Fitting an antibody to a clostridial pyruvate kinase

A protein surface that mixes greasy side chains with charged ones poses an awkward chemical problem. A binder has to cover the hydrophobic groups without stranding a charge away from water, and exposed strands may need backbone hydrogen bonds too. The site here, on a pyruvate kinase sequence from Clostridia that may be just one domain of the protein, is that kind of surface, built mostly from strands and loops.

The target sequence: MKYTIDRISEIIVICEDENGDMVKVQASALPEGVREGDILTEADGTWTLELEETERRRQRIREKLRGLTE

The starting binder, an antibody Fv with heavy and light variable domains: VH: QVQLVQSGAEVKETGESLNISCKVSGNSSTDNEISWVRQMPGNGLEWMGRIIINDSVTNYRPSFQGHVTISADKSTSTAYLQWRSLKASDTAMYYCAREPFDFRSKIFSLDGFDIWGQGTMVTVSS VL: EIVMTQSPLTLPVTPGAPASISCRSSQSLLLKERYNFLDWYLQKPGQSPQLLIYLGSNRASGVPDRFSGSGSGTDFTLKISRVEAEDVGVYYCMQNLGAYDFGQGTRLEIK

Folding the sequences together gives this model.
Amino acid sequence: MKYTIDRISEIIVICEDENGDMVKVQASALPEGVREGDILTEADGTWTLELEETERRRQRIREKLRGLTE
Amino acid sequence: QVQLVQSGAEVKETGESLNISCKVSGNSSTDNEISWVRQMPGNGLEWMGRIIINDSVTNYRPSFQGHVTISADKSTSTAYLQWRSLKASDTAMYYCAREPFDFRSKIFSLDGFDIWGQGTMVTVSS
Amino acid sequence: EIVMTQSPLTLPVTPGAPASISCRSSQSLLLKERYNFLDWYLQKPGQSPQLLIYLGSNRASGVPDRFSGSGSGTDFTLKISRVEAEDVGVYYCMQNLGAYDFGQGTRLEIK
């Protein structure tokens, strides 16, 4: 299920589910570096940041640019 | 149905160690977040920190970090609050309170602290 | 840390009269224009605290309907429509948007 982060504290993250309902999530269960507005996917207690795929995509673009300048 | 049963009152001297307990009884379908709340004589309630019993993840209010240790025993569903060296200012009533937690999803109930222990009075003489 | 400020600190009430307790937070507790992360607790003399109200206005199980919570954002009110002798004690608001911060308490007394 997908969630959007609405508020981050040290111990609790408040998220909105796909239906707009609020949930409180254990902060330590989330990937490092999450920010308000990030989209998470939960499956069987595993919380995955959708932006991780975007970061990998950015890194691939950076590597391609590096290869063009060499 | 779910109850939090705390260990008995303690009378101690400054510099002694202490470990007080909070046992969760009567529930296996949801896990528990156990918070410790201090009430100094004549004063209000103060959240100290919490533990998720099943994974032993702990969080402290910064003013209590390093002054107390919160721990748990998963096999007995018991949370602990421990001092290495008591101070006279540790004299207080200590409550445990739970917030329901689904260990599978890592989601907390929005219902607040719905169950409280009976309290443990700790008296520290200098 | 969110500072929670209650007023009055002591509230003497005649049995059967209404009572009103104010709680103000240093930050808004409202998310998505819908959810207020504010609880109310009662600690009767010699007893542990007990939950009365969660999410600003929802009564906990077993709490009589003479207790009601209202307000939004930074300003919250607990009302007791007709005070009974068993309502004596200290009332605390608590924010649970971040960690947990209690107000200083309001002592309700029978005069």
């Amino acid at each position: 299920m997908k969630y959007t982060i609405d508020r981050i504290s040290e111990i609790i993250v408040i998220c909105e589910d796909e239906n707009g309902d609020m949930v409180k999530v254990q902060a330590s269960a989330l990937p490092e570096g999450v920010r308000e507005g990030d989209i998470l996917t939960e499956a069987d207690g595993t919380w995955t940041l959708e932006l991780e795929e975007t970061e990998r995509r950015r890194q691939r673009i950076r590597e391609k640019l590096r290869g063009l300048t060499e | 149905q779910v109850q939090l049963v705390q260990s008995g009152a303690e009378v101690k001297e400054t510099g002694e160690s202490l470990n007080i307990s909070c046992k969760v009884s009567g529930n296996s379908s949801t896990d528990n977040e156990i918070s410790w709340v201090r009430q100094m004589p004549g004063n209000g309630l103060e959240w100290m920190g919490r533990i998720i019993i099943n994974d032993s993840v702990t969080n402290y209010r910064p003013s209590f970090q390093g002054h107390v240790t919160i721990s748990a025993d998963k096999s007995t569903s018991t949370a602990y609050l421990q001092w290495r060296s008591l101070k006279a200012s540790d004299t207080a009533m200590y409550y445990c309170a739970r917030e329901p937690f689904d260990f599978r999803s890592k989601i907390f109930s929005l219902d607040g602290f719905d169950i409280w222990g009976q309290g443990t009075m700790v008296t520290v003489s200098s | 840390e969110i500072v929670m400020t209650q007023s009055p600190l002591t509230l003497p009430v005649t049995p059967g009269a209404p009572a009103s307790i104010s709680c103000r937070s240093s930050q808004s507790l409202l998310l998505k224009e819908r959810y207020n992360f504010l609880d109310w607790y009662l600690q009767k003399p010699g007893q542990s605290p007990q939950l009365l109200i969660y999410l600003g206005s929802n009564r906990a199980s077993g709490v009589p309907d003479r207790f009601s919570g209202s307000g939004s954002g930074t300003d919250f009110t607990l009302k007791i429509s007709r005070v009974e002798a068993e309502d004596v004690g200290v009332y605390y608001c608590m924010q649970n948007l971040g960690a947990y911060d209690f107000g200083q308490g309001t002592r309700l007394e029978i005069k």

Every structure and outcome here is a computer model's reading of the interface, and none comes from an experiment. Residues are numbered sequentially along each chain, not by an antibody scheme, and binder residues are marked heavy or light.

In the starting model, the third heavy loop, CDR-H3, makes backbone hydrogen bonds with target K24, Q26 and G45, and heavy E99 forms a salt bridge with target K24. Heavy W47, R50 and N59 gather around target I11. The first light loop, CDR-L1, covers target I14 and M22 and reaches the target's acidic D6 and E16. Each mutant is compared with the template, the best design so far, and its mutation is kept only if it improves on it.

What does heavy I107E do in CDR-H3? Prediction: it is expected to weaken binding greatly. The isoleucine rests against target W47, whereas the glutamate mutant cannot be placed with confidence, so its contacts are unknown. A likely reason is the cost of moving a carboxylate out of water and into a hydrophobic spot.

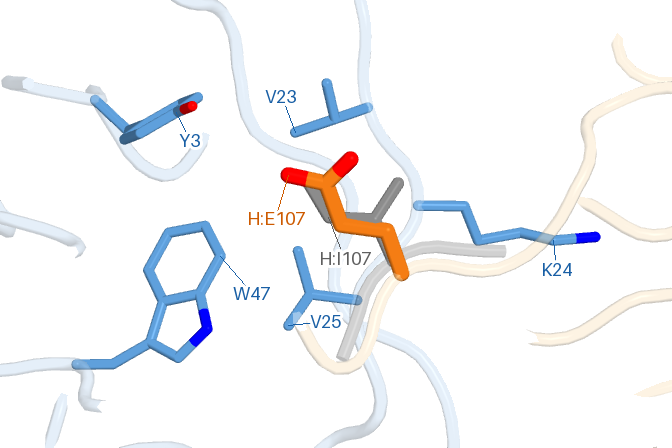
Heavy I107E, with the old side chain in gray, the new one in orange, and target Y3, V23, K24, V25 and W47 in blue. Here and below, any dashes link polar atoms that lie close in one sampled model; some don't hold up in repeat predictions, and the text doesn't count them.

How does heavy I52K, in CDR-H2, fare? Prediction: the mutation is very harmful in the model. The isoleucine only grazes target Q26, yet with lysine there is no reliable model of the complex. So slight a contact does not explain the result, though a long, charged side chain might disturb the antibody's own loop packing.

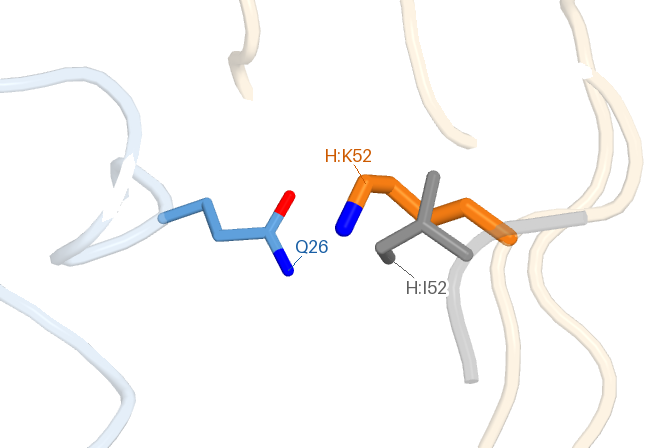
Heavy I52K beside target Q26.

What about proline in CDR-H3, with heavy I107P? Prediction: binding is computed to be far weaker. Isoleucine's fit against target W47 gives way to an uncertain pose. Proline restricts the backbone and lacks an amide hydrogen, so it may distort a stretch where both neighbours, heavy K106 and F108, hydrogen-bond to the target's backbone.

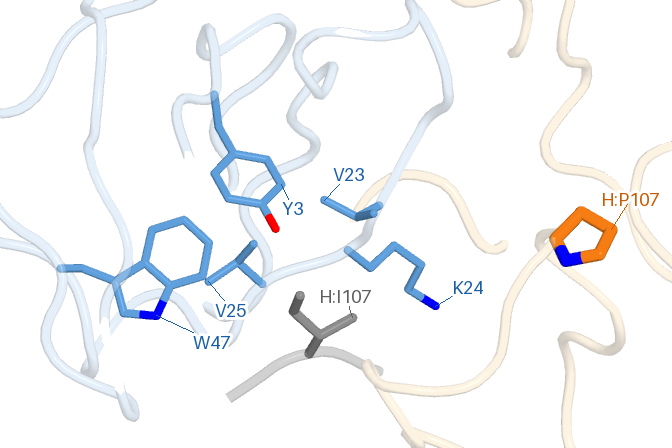
Heavy I107P laid onto the template's pose, with target Y3, V23, K24, V25 and W47.

What happens when light Y35F removes a hydroxyl from CDR-L1? Prediction: the change is harmless but brings no gain, so the template keeps tyrosine. Both rings lie against target M22, which suggests that the hydroxyl contributes little to this contact.

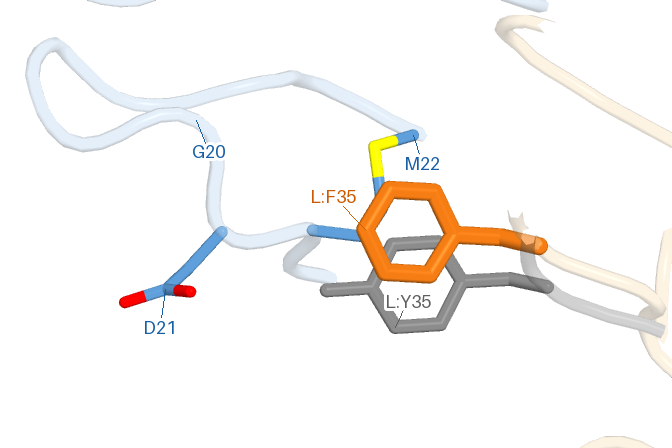
Light Y35F with target G20, D21 and M22.

How does CDR-L3 respond to light L97P? Prediction: this mutation is expected to weaken binding. Leucine sits against target R7 and I14, while the proline mutant has no dependable placement. Proline's shorter reach or its constraint on the loop could be responsible.

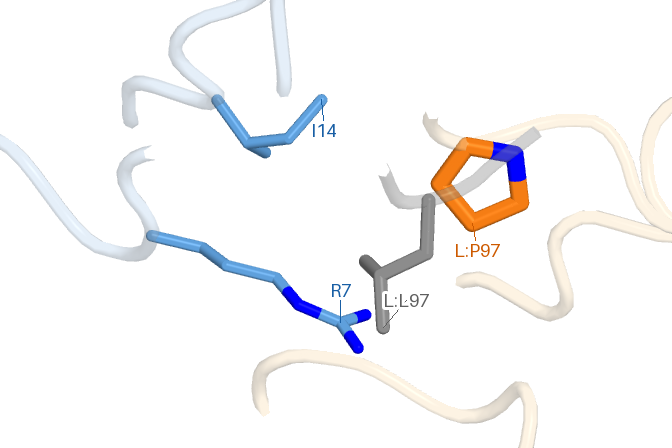
Light L97P with target R7 and I14.

What comes of adding a side chain next door, with light G98N? Prediction: modelled binding is about the same, and glycine stays. Glycine brushes target S9, I11 and I12, whereas asparagine settles against S9. Meanwhile light Q27 loses its hydrogen bond to target R7, and light L97 loses its packing with target I14. The gain and losses may cancel.

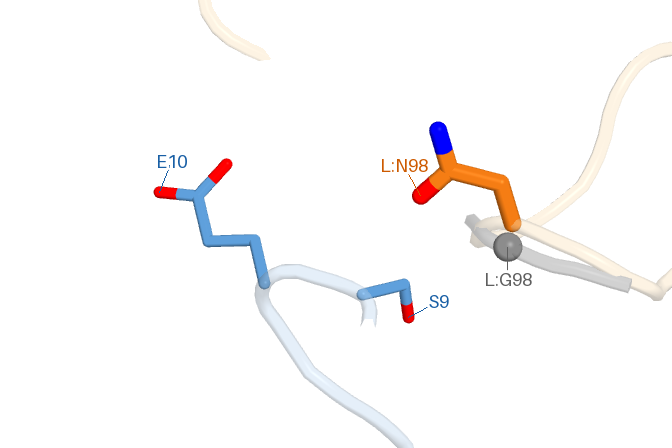
Light G98N near target S9 and E10.

What does reversing a CDR-H2 charge with heavy R50D do? Prediction: it is harmful to computed binding. Arginine lies against target I11 and donates a hydrogen bond to its backbone. Aspartate, much shorter and unable to donate that bond, hardly reaches the residue. Losing this hold on the target's loop is the likely cost.

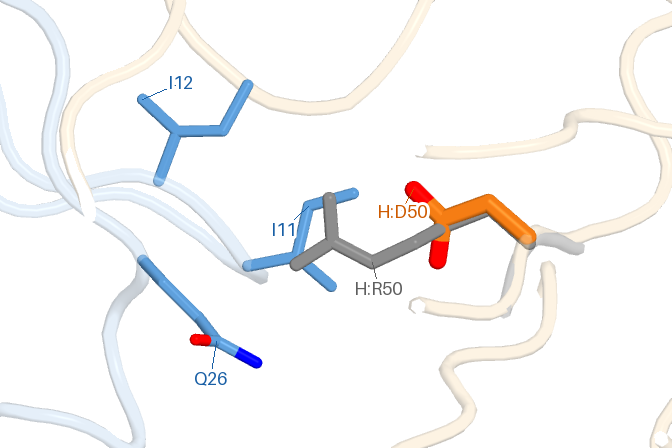
Heavy R50D with target I11, I12 and Q26.

How does the aromatic ring of heavy I107F compare with isoleucine? Prediction: it is expected to weaken binding. Phenylalanine keeps the contact with target W47 and adds target Y3, V23 and V25. Elsewhere, however, light F37 loses its packing with target K24, and light L97 with target I14. The larger ring may shift how the whole antibody sits, so that a fuller local fit costs contacts farther away.

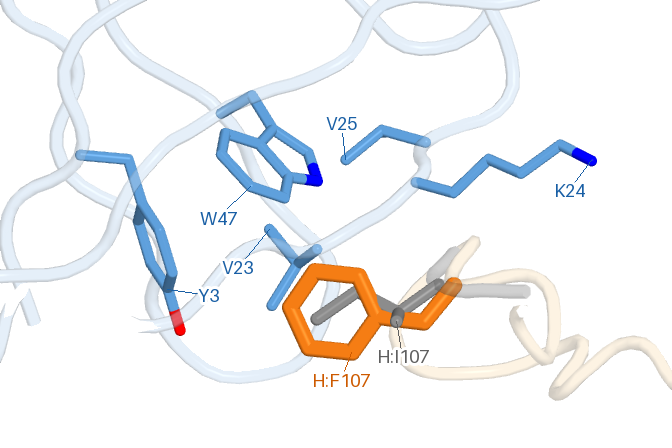
Heavy I107F among target Y3, V23, K24, V25 and W47.

What if CDR-L3 carries light L97W? Prediction: the swap is harmless, with no advantage to carry forward. Leucine touches target R7 and I14, while tryptophan concentrates on R7, adding a backbone-mediated hydrogen bond. Light L31 gains contact with target D6, but light Q27 gives up its bond to target R7. The position apparently has room for bulk.

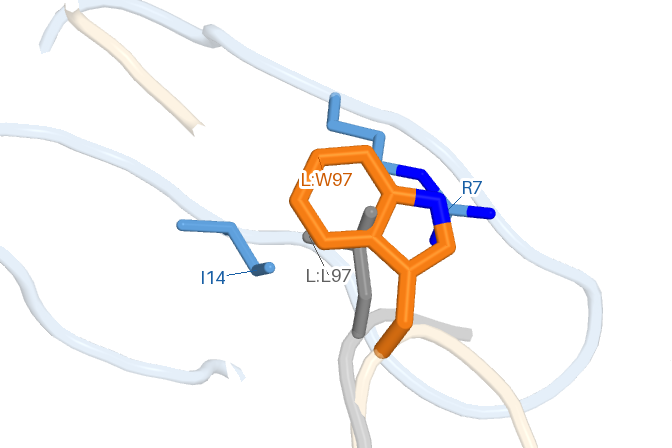
Light L97W beside target R7 and I14.

Does shortening an acidic side chain with light E33D matter? Prediction: computed binding is essentially unchanged, and so the template stands. Neither glutamate nor aspartate makes lasting contact with the target from this CDR-L1 position, and the charge is the same.

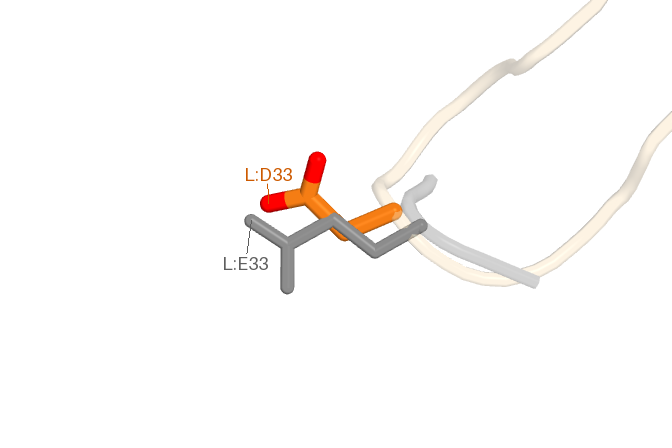
Light E33D, with no target residue close enough to be drawn.

What is the effect of light A99I in CDR-L3? Prediction: it is neither helpful nor harmful, so alanine remains. Alanine skims target S9 and I11, and isoleucine makes fuller contact with I11. The hydrogen bond from light Q27 to target R7 disappears, perhaps offsetting the extra hydrophobic packing.

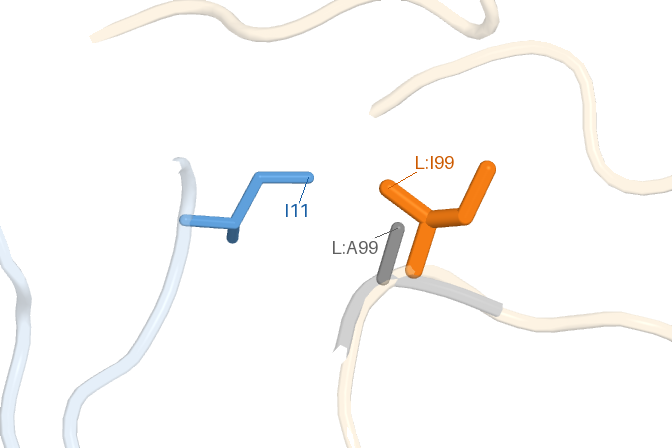
Light A99I next to target I11.

What follows when heavy D55S removes a charge from CDR-H2? Prediction: binding weakens in the model. Aspartate and serine both make only marginal contact with target Q26, so the local picture offers no explanation. Light Q27 loses its bond to target R7 and light L97 its contact with target I14, but those same losses accompany the harmless light G98N.

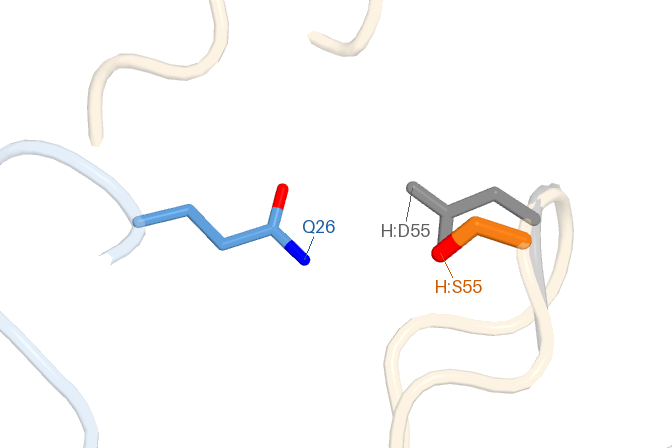
Heavy D55S near target Q26.

What does the extra methyl group of heavy S105T do in CDR-H3? Prediction: it is expected to strengthen binding, and this mutant becomes the template. Threonine preserves serine's backbone-mediated hydrogen bond with target W47 and also nestles against target E42. Light F37 gains contact with target M22 as well. The benefit plausibly comes from adding packing while keeping the existing bond, and the branched side chain may also steady the loop.

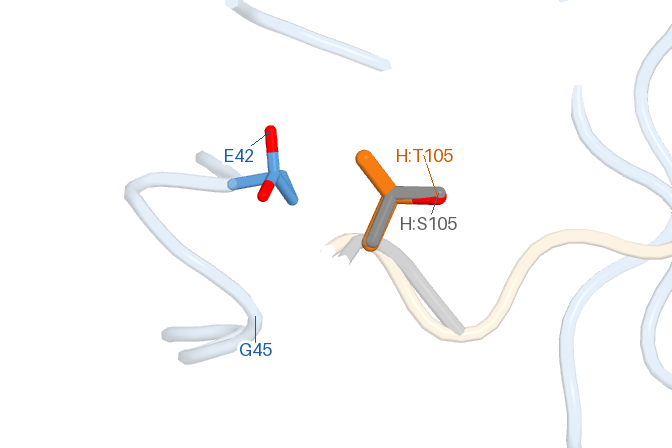
Heavy S105T with target E42 and G45.

How does heavy R50D behave on the template that carries heavy T105? Prediction: it is again harmful. Arginine's packing and hydrogen bond with target I11 vanish, and aspartate finds no consistent partner. Heavy F101 also slips from target Q26, and light F37 from target K24. The same outcome on two templates supports a role for arginine's reach and hydrogen bonding.

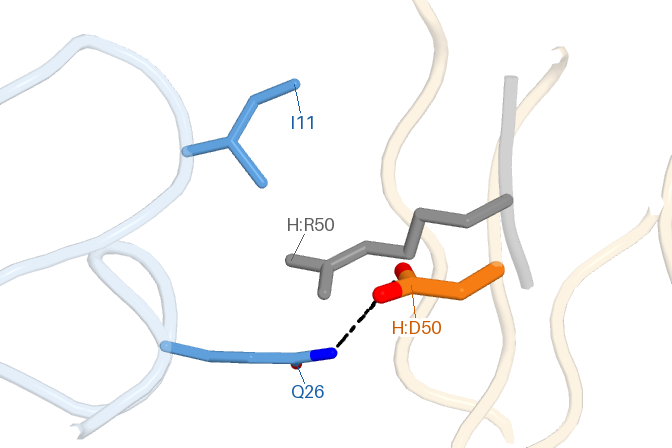
Heavy R50D with target I11 and Q26.

What happens when light Y100R puts a positive charge in CDR-L3? Prediction: the mutation is harmless overall, but is not kept. In this template, tyrosine only just meets target I11, I12 and K24. Arginine brings its charge close to that lysine, heavy R50 loses its hold on target I11, and light F37 leaves target M22. In possible compensation, heavy F108 reaches target I12 and light N96 hydrogen-bonds to target K24. An unchanged outcome can conceal considerable rearrangement.

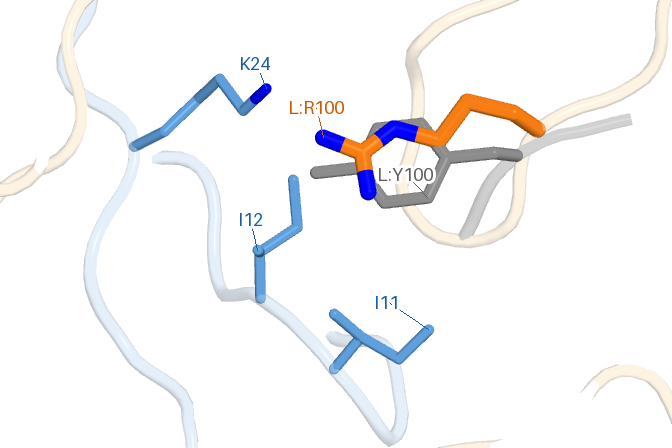
Light Y100R with target I11, I12 and K24.

How does an acid in place of a CDR-L1 ring, light F37E, turn out? Prediction: weaker binding is expected. Phenylalanine spans target I14, M22 and K24, while glutamate scarcely contacts K24 despite their opposite charges. Light L31 and L97 also come away from target R7, and light K32 loses its salt bridge with target D6. New contacts from heavy F108 to target I12 and light N96 to target K24 apparently cannot make up for the lost hydrophobic cover.

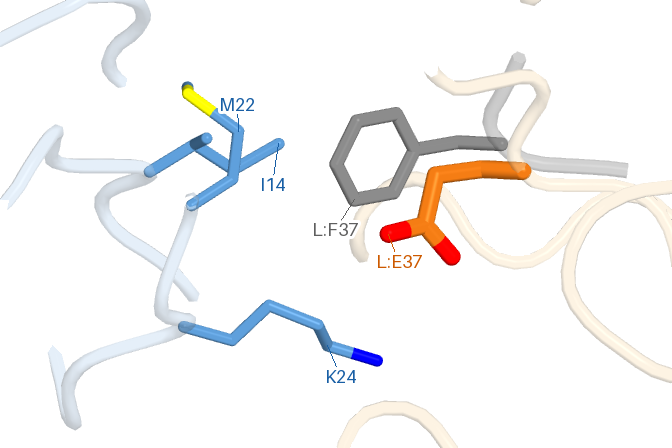
Light F37E with target I14, M22 and K24.

What about arginine in CDR-L1, with light Y35R? Prediction: the mutation is helpful in the model, and it joins heavy S105T in the template. Arginine lies against target M22, as tyrosine and phenylalanine do. The new interaction belongs to its neighbour, light R34, which forms a salt bridge with target E16. Light K32 loses its salt bridge with target D6, and heavy I52 its contact with target Q26. The benefit may be indirect, through a repositioned loop or more positive charge near an acidic patch.

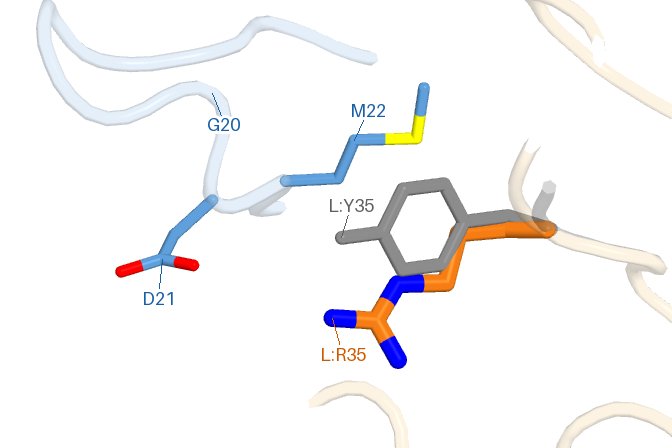
Light Y35R beside target G20, D21 and M22.

What does heavy L110D do in CDR-H3? Prediction: it is computed to weaken binding sharply, so leucine stays. Leucine covers target M22, V23 and K24, whereas aspartate makes only glancing contact with M22 and K24. Heavy I52 regains target Q26 and light R35 bonds to the backbone of target M22, but trading hydrophobic packing for a charge probably costs much more.

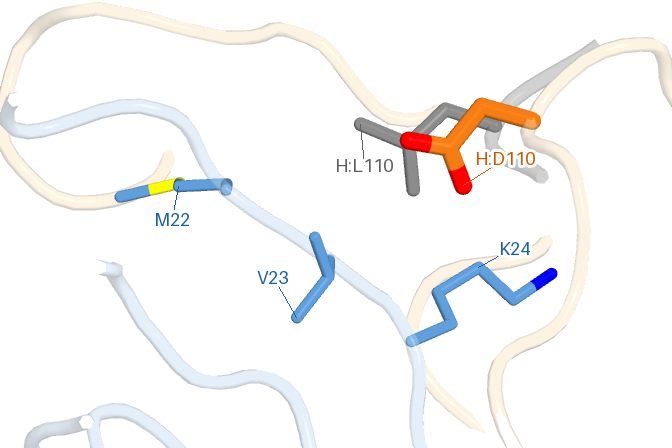
Heavy L110D with target M22, V23 and K24.

The best design overall is heavy S105T/light Y35R. It is predicted to be a large improvement on the start, and its interface is modelled with confidence.

The final sequences: VH: QVQLVQSGAEVKETGESLNISCKVSGNSSTDNEISWVRQMPGNGLEWMGRIIINDSVTNYRPSFQGHVTISADKSTSTAYLQWRSLKASDTAMYYCAREPFDFRTKIFSLDGFDIWGQGTMVTVSS VL: EIVMTQSPLTLPVTPGAPASISCRSSQSLLLKERRNFLDWYLQKPGQSPQLLIYLGSNRASGVPDRFSGSGSGTDFTLKISRVEAEDVGVYYCMQNLGAYDFGQGTRLEIK

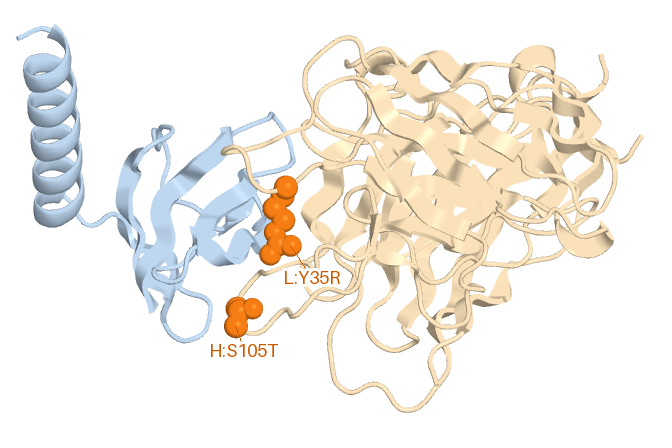
The whole final complex, with the target in pale blue, the binder in pale orange, and heavy T105 and light R35 as orange spheres.

For this target, the predictions favor a CDR-H3 that pairs its backbone with the target's and lays hydrophobic side chains across target M22 to V25 and W47. Heavy I107 does better than glutamate, proline or the larger phenylalanine, and heavy L110 does far better than aspartate. Threonine is preferred to serine at heavy 105. Heavy F108's packing and heavy E99's salt bridge to target K24 persist in the final model, though no mutant tests them. In CDR-H2, arginine is favored at heavy 50, where it reaches the backbone of target I11.

On the light chain, the predictions favor phenylalanine over an acid at position 37, covering target I14 and M22, and arginine at position 35, with light R34 free to pair with target E16. Light 97 to 100 tolerate several larger or differently charged side chains, without predicted gain.

The models argue against proline at heavy 107 or light 97, and against acids at the hydrophobic contacts, even with target K24 nearby. They also caution against treating lightly contacting residues as free to change: heavy I52 and D55 hardly meet the target in the starting design, yet the mutation tried at each is predicted to weaken binding.